Side-chain substitutions in a minibinder against a bacterial CheW-like protein

The site on this bacterial CheW-like domain-containing protein poses a problem of mixed chemistry. Its strands present hydrophobic side chains and exposed backbone, bordered by acidic, basic and amide groups, so a binder must cover a greasy surface while accommodating polar neighbours. The binder is a helical miniprotein of 77 residues. All structures and binding outcomes described here are computed, not measured.

Target sequence: MRNKIAPTVTQPDELQQFSTFYLAEALCGIDIGLIHEITKDFRITKVPLAPDHVVGIMNLRGQIVTVINQSRKIGFTPTPLDGTSSIIIVASKGGEQVGLLVDQIKDVIAVPKRQIAPSPSNVKGAQGKFFAGVVRIEDQELMAVLNVDAVLAP

Starting binder sequence: SSRRARRIRRRRERQLEDLIDEFFRVQGEDGPEESLRRILRRARRLLRRLRGPALRRVARLTRNFIRILQIFIRQAQ

Predicted starting complex, target first:
């Protein structure tokens, strides 16, 4: 009697893969399907009078990419540009590439979607909900799931 | 790393796990802000007890939890 395929009908052990990284001391993750690439080799050109969370622009193979200090936008200590940080390239809804500055790249992990607890629902149109959920990984470690659209919003 | 040091470390690990368990019980409820702030105070108290190299990993994990708590409290306001 083993197994008839448990169809896992509405609860597949469907995995979601995350690229993980630190923003300050918080372990965060972005769905790997949203990421075009990750680089530690970049040169930023400052843009005068840009908003505080804009680090500047970079040339990515002939395309100009805006780089955002997402820690500053979220209200954490800003990520320093001291050679230890990395940039994750994602696409906005318009297809424009944007760079997200992170403190330290960590592992790619896969977690069952059902293990991701959604963030508290009491979002009041404050500055948007920068994190879509949280998941417990291995023992006592939590990972916050980043809401990339919120980070990219004006 | 004596047996006593390992016992102390495991006790602190269980304290953190209990706080994380409580976080997951309450963060999905309506109006969780007060409960989350109570958990935050307890997590900060635990962090003060995490001194020395034998507890360094537990301290790092507790700081990670505290940062995530602060995010969720801000979102719950």

Helices 1 and 3 of the binder face the target. Substitutions always refer to the binder, and each design is made from and compared with the running best, initially the starting sequence.

Glu17Ser, in helix 1, leaves predicted binding about the same. The glutamate rests against target Gln140, whereas the serine hydrogen-bonds to target Arg136 and Asp139. One kind of contact apparently compensates for the other, and the substitution is not kept.

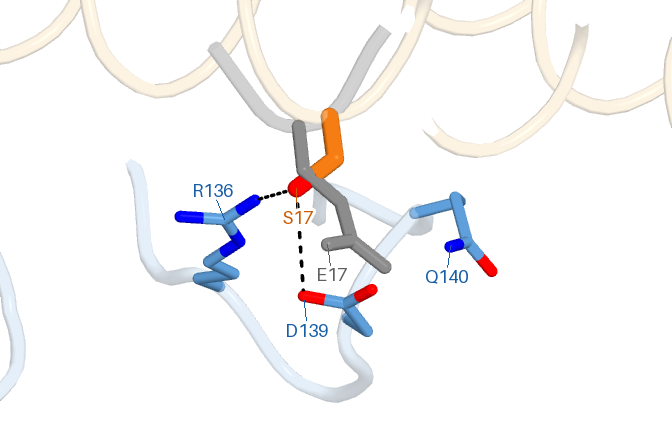
Glu17Ser beside target Arg136, Asp139 and Gln140, with the old side chain gray, the new one orange and target residues blue. Throughout, dashed lines are the polar contacts of just the one model drawn; the description keeps to bonds found in a majority of the models.

Arg57Asn, in helix 3, also makes little predicted difference. Neither side chain holds a steady contact with the target, which probably explains why the charge can go at no cost. Arg57 stays.

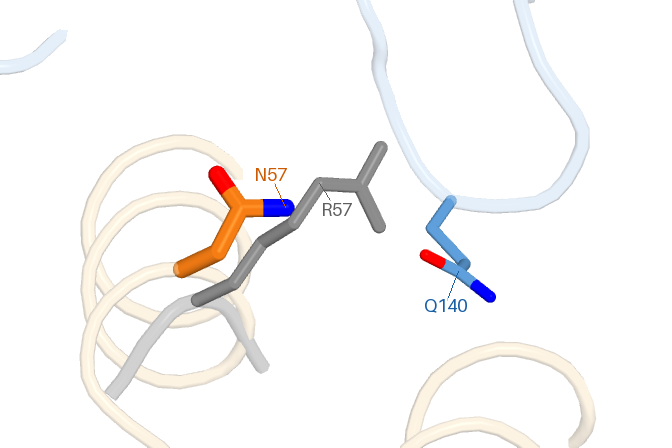
Arg57Asn near target Gln140.

With Phe24Ala, the modelled interface scarcely changes in quality. The helix 1 ring covers target Ala117, Val134, Arg136 and Leu142, and alanine keeps no lasting contact. Binder Glu13 and Glu17 gain contacts with target Gln140 and Asp139, respectively, but these do not clearly explain why so large a loss is tolerated. Phe24 is retained.

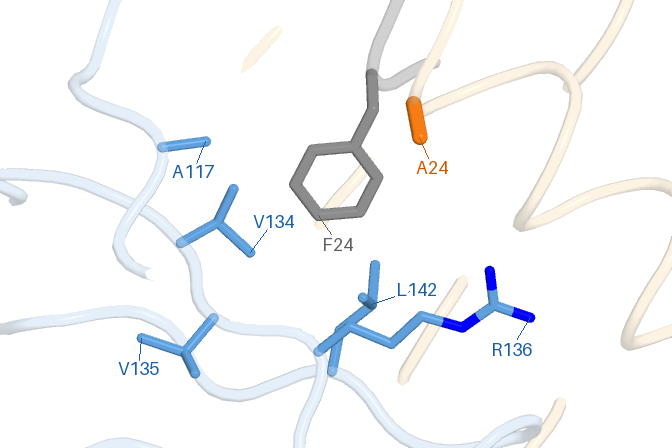
Phe24Ala opposite target Ala117, Val134, Arg136 and Leu142.

Glu13His/Ile68Leu is predicted to bind far worse. In helix 1, histidine reaches target Asp139 and Gln140, where glutamate had no steady partner. In helix 3, leucine keeps the isoleucine's contact with target Leu142 but trades Met143 for Ala144, and binder Arg67 loses its salt bridge to target Glu25. Altered branching at position 68 may shift the helix, though the two substitutions cannot be separated. Both are dropped.

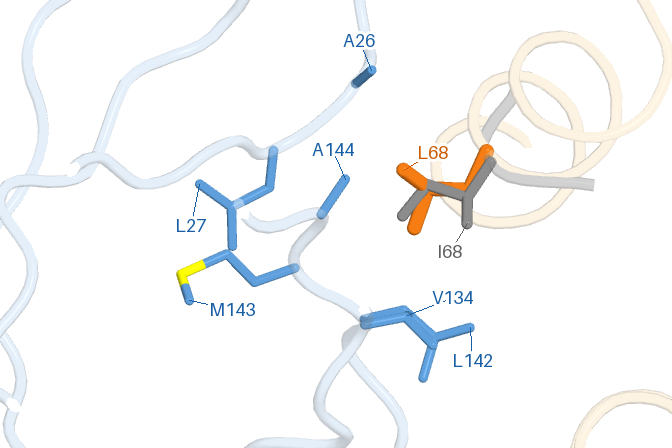
Ile68Leu among target Leu142, Met143 and Ala144.

Glu17Leu/Arg74Lys has essentially no effect on predicted binding. Leucine leans on target Gln140 as glutamate does, and lysine, in helix 3, preserves the arginine's hydrogen bond to the backbone of target Ile74. Each replacement seems to do its predecessor's job, and neither is adopted.

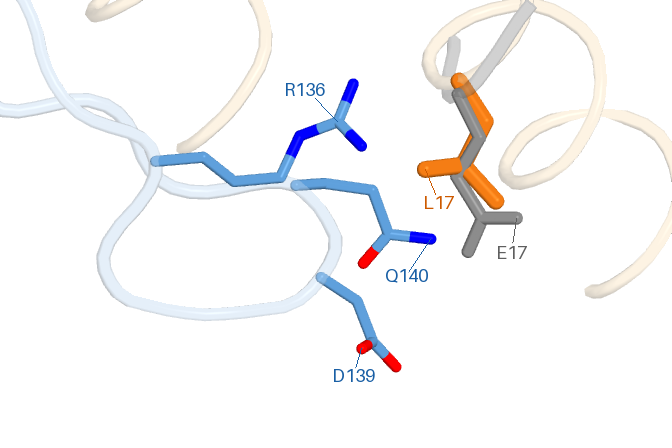
Glu17Leu beside target Arg136, Asp139 and Gln140.

Phe65Glu is predicted to diminish binding sharply, and no reliable bound arrangement emerges. The helix 3 phenylalanine lies against target Leu142. A carboxylate there would probably be shielded from water without a compensating partner, and might also disturb the binder's own packing. It is rejected.

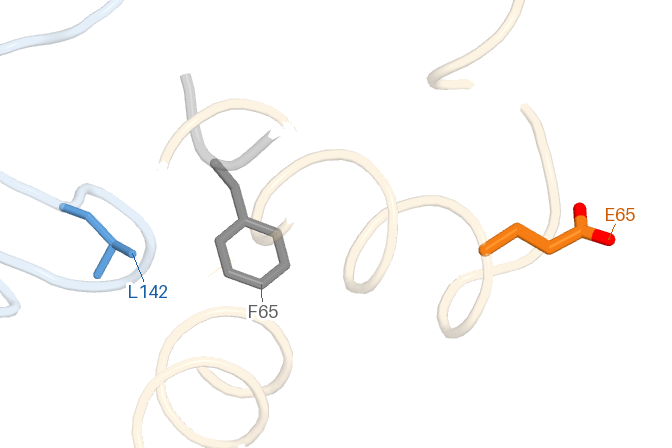
Phe65Glu near target Leu142, with the variant laid onto the earlier design's pose.

Gln27Leu, in helix 1, is predicted to boost binding. Glutamine only grazes the target stretch from Ala117 to Pro120, while leucine settles against Pro120. A nonpolar side chain plausibly suits the proline ring better than an amide does. Binder Arg57 also gains a salt bridge to target Glu138. This design becomes the running best.

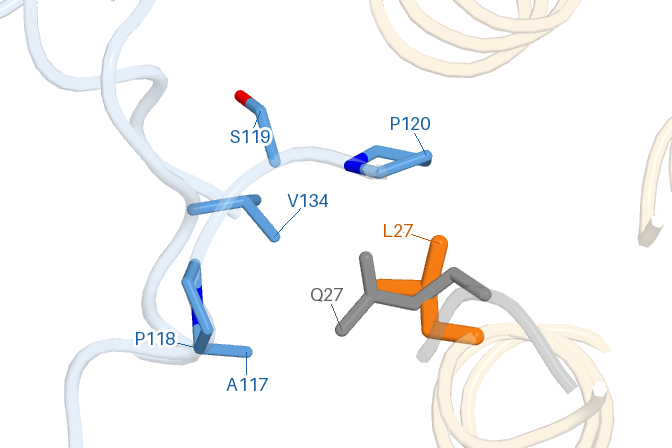
Gln27Leu beside target Ala117, Pro118, Ser119 and Pro120.

Phe24Glu is predicted to bind about as well as the running best. The ring's contacts with target Ala117, Val134 and Leu142 vanish, but glutamate stays against Arg136 and forms a salt bridge with it. Together with the alanine result, this suggests that the ring is dispensable. Phe24 nevertheless stays.

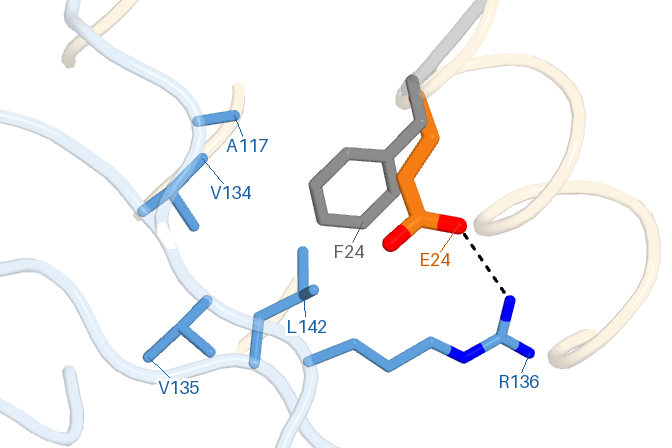
Phe24Glu opposite target Val134, Arg136 and Leu142.

With Ser35Gly, in helix 2, the modelled interface improves. Neither residue makes steady contact with the target. Binder Asn64 moves its hydrogen bonding from the backbone of target Leu27 and Leu142 to that of Glu25, but the contacts offer no clear reason for the gain. Gly35 joins the running best.

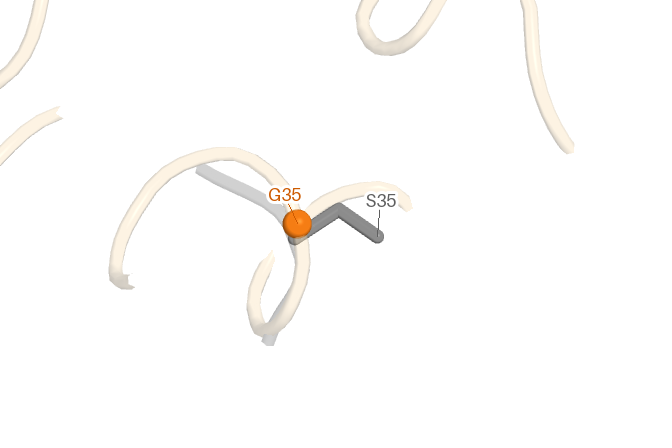
Ser35Gly, with no target residue close enough to be drawn.

Arg63Tyr/Asn64Lys, in helix 3, is predicted to bind worse. Tyrosine still touches target Glu25 but cannot reproduce the arginine's salt bridge. Lysine gives up the asparagine's hydrogen bond to the Glu25 backbone and engages target Tyr22, while binder Arg60 loses its links to target Tyr22 and Glu141. Poorer pairing with this acidic edge is a likely cause, attributable to neither substitution alone. The pair is discarded.

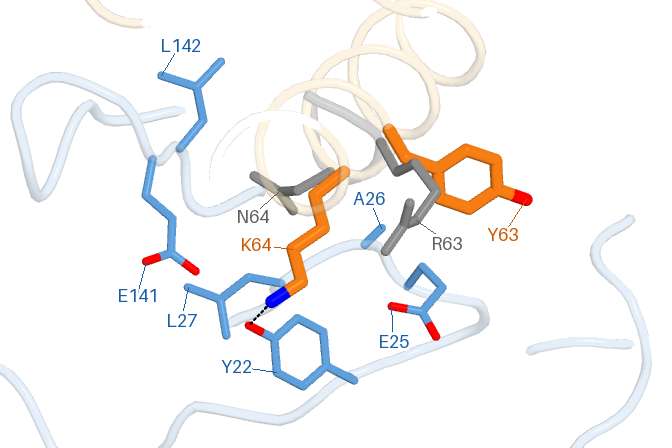
Arg63Tyr/Asn64Lys near target Tyr22, Glu25 and Glu141.

Under Leu16Gln, the modelled interface deteriorates severely, leaving the binder without a dependable placement. The helix 1 leucine contacts only target Gln140, which seems too little to explain such a loss. Its hydrophobic bulk may also help hold the binder's helices together. Leu16 remains.

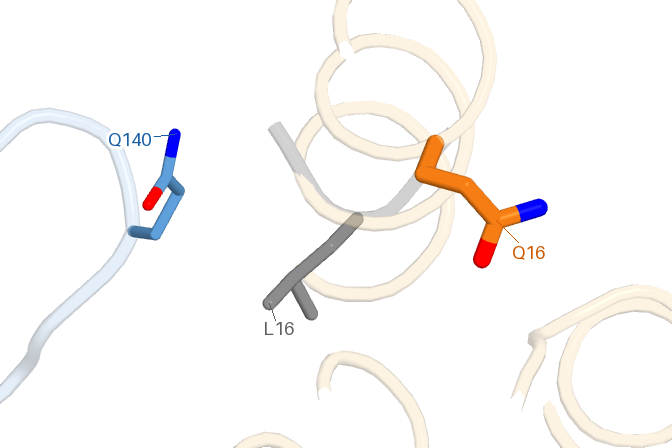
Leu16Gln near target Gln140, with the variant laid onto the earlier design's pose.

Phe24Trp/Ile68Val is predicted to bind much worse. Tryptophan keeps the phenylalanine's partners and adds target Val135. The shorter valine touches target Leu142 alone, and binder Arg67 loses contact with target Phe76. Position 68 may be underfilled, or the indole may crowd the surface; the pair does not distinguish these possibilities. Neither is carried forward.

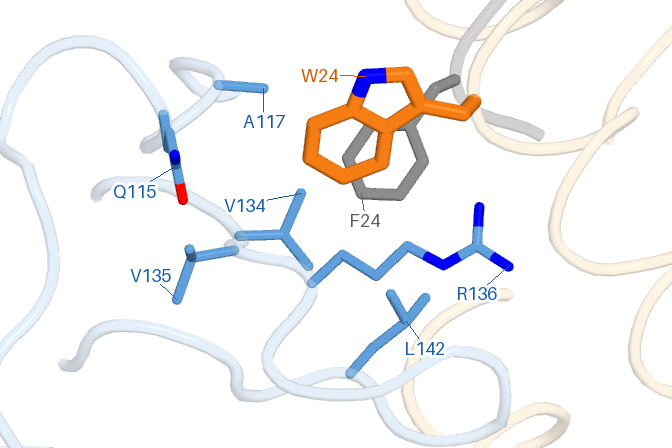
Phe24Trp opposite target Ala117, Val134, Val135, Arg136 and Leu142.

Glu17Ser/Asp30Pro is predicted to bind better. In this background Glu17 touches target Gln140 but sits close to the like charge of Asp139. Serine removes that repulsion and hydrogen-bonds to target Asp139 and Arg136. Position 30, in a loop, has no steady target contact before or after, although proline may stiffen the turn. Because Glu17Ser alone was neutral in the starting sequence, the gain cannot be assigned to serine with confidence. Both enter the running best.

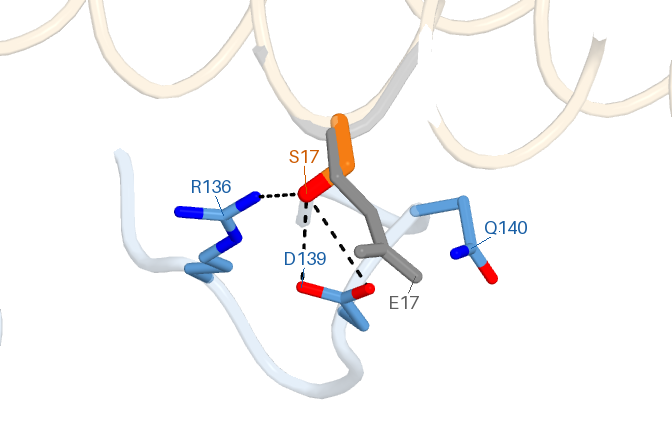
Glu17Ser beside target Arg136, Asp139 and Gln140.

Phe23Lys/Phe24Ile is predicted to diminish binding greatly, and yields no trustworthy complex. Both helix 1 rings normally cover target Val134 and Leu142. Since position 24 tolerates alanine and glutamate, a charge at position 23 against these hydrophobic residues is the likelier cause, though it is not tested alone. Both phenylalanines stay.

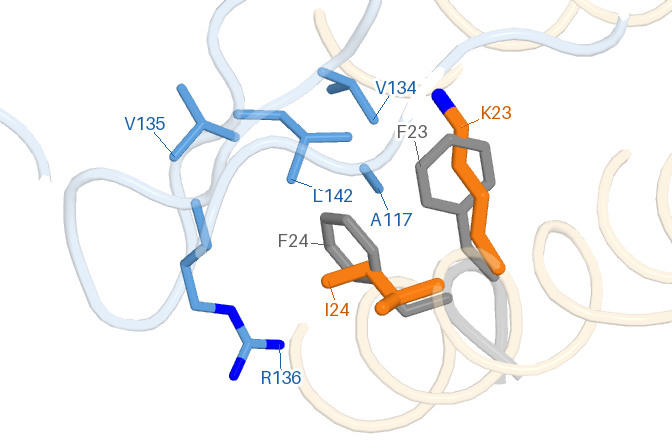
Phe23Lys/Phe24Ile opposite target Ala117, Val134, Arg136 and Leu142.

With Leu16Arg/Leu27Val, the modelled interface deteriorates markedly. Arginine replaces the leucine's side-by-side contact with target Gln140 by a hydrogen bond to its backbone, and valine still reaches target Pro120. Binder Ser17 loses its hydrogen bonds to target Arg136 and Asp139. The result fits the earlier sensitivity of position 16 to a polar residue, although the smaller valine may contribute. The pair is set aside.

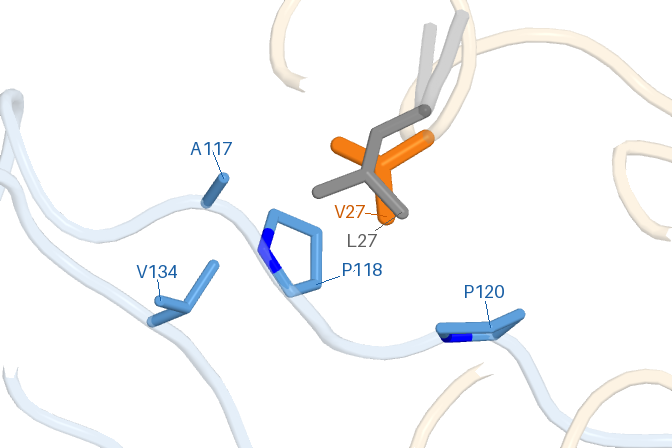
Leu27Val beside target Ala117, Pro118, Pro120 and Val134.

Ser17Trp is predicted to bind worse. The indole lies against target Gln140 but forfeits the serine's hydrogen bonds to Arg136 and Asp139. Leucine was tolerated earlier without such bonds, so the sheer size of tryptophan may matter as well. Ser17 is kept.

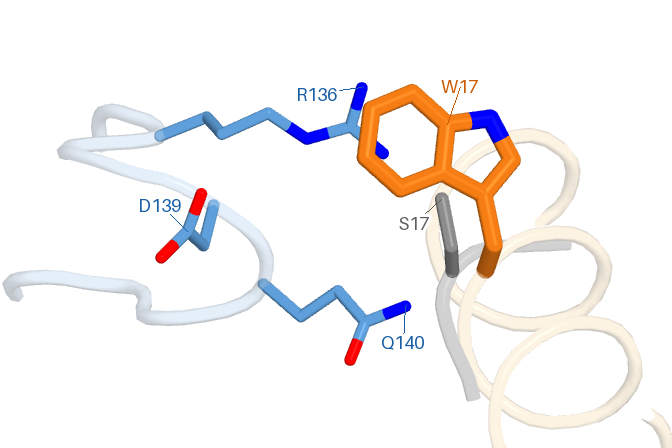
Ser17Trp beside target Arg136, Asp139 and Gln140.

Leu27Tyr leaves predicted binding roughly unchanged. Tyrosine keeps the contact with target Pro120, extends to Val134 and hydrogen-bonds along the backbone from Ala117 to Ser119. Meanwhile binder Ala76 loses target Pro120, and binder Arg67 loses its salt bridge to target Glu25. These losses may cancel the additions, and leucine is retained.

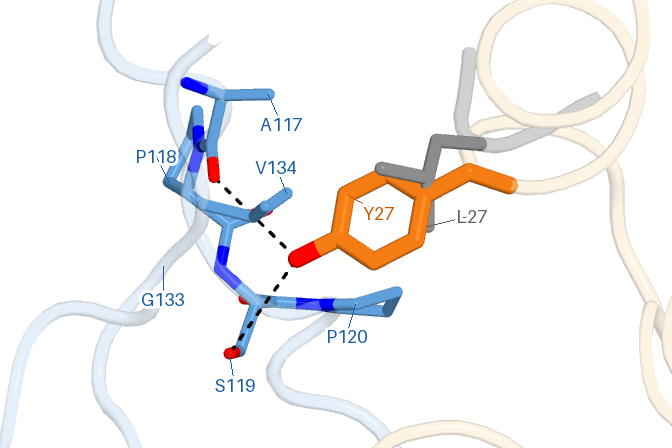
Leu27Tyr beside target Ala117, Pro118, Ser119, Pro120 and Val134.

Glu13Arg/Leu61Asn is predicted neither to boost nor to diminish binding appreciably. Where glutamate merely brushes target Gln140, arginine engages it and forms a salt bridge with target Asp139. In helix 3, asparagine keeps the leucine's contact with target Gln140 but not with Glu141. Binder Ser17 also lets go of target Arg136, so gains and losses appear to balance. Neither substitution is adopted.

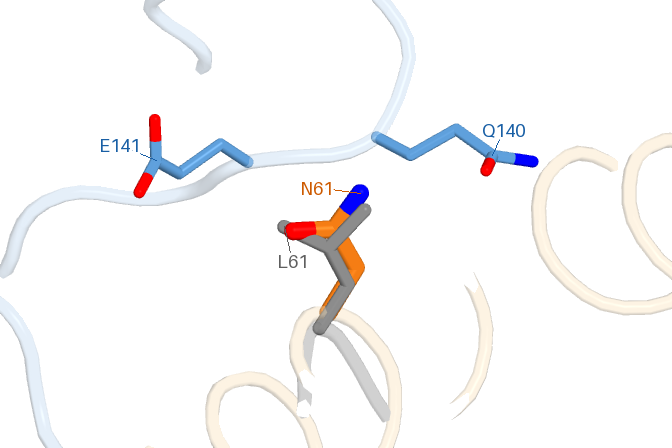
Leu61Asn near target Gln140 and Glu141.

The best design overall carries Glu17Ser/Gln27Leu/Asp30Pro/Ser35Gly. It is predicted to bind far better than the starting sequence, and its interface is modelled with confidence.

Final binder sequence: SSRRARRIRRRRERQLSDLIDEFFRVLGEPGPEEGLRRILRRARRLLRRLRGPALRRVARLTRNFIRILQIFIRQAQ

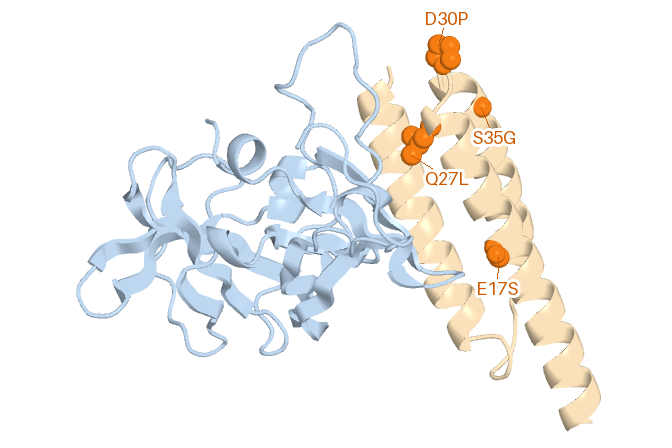
The whole final complex, with the target pale blue, the binder pale orange and side chains that differ from the start as orange spheres.

The predictions favor a hydrophobic centre, in which binder Ile20, Phe23, Phe65, Ile68 and Phe72 cover the target strand surface around Val134 and Leu142, with Ile71 against target Phe76 and Phe131. They also favor leucine at position 16, and leucine or tyrosine at position 27 against target Pro120. At the polar rim, the preferred design uses a small hydrogen-bonding serine at position 17 for target Arg136 and Asp139, Asp21 for target Arg136, Arg63 and Arg67 for target Glu25, and Asn64 for exposed target backbone. Pro30 and Gly35 accompany predicted gains without steady target contacts, while the well-connected Phe24 can give way to alanine or glutamate.

The predictions argue against a polar residue at position 16, an acid at 65 and tryptophan at 17. On the weaker evidence of paired substitutions, they also discourage a charge at position 23, reshaping Ile68, and replacing Arg63 and Asn64 together. Extra contacts alone are no assurance of better predicted binding.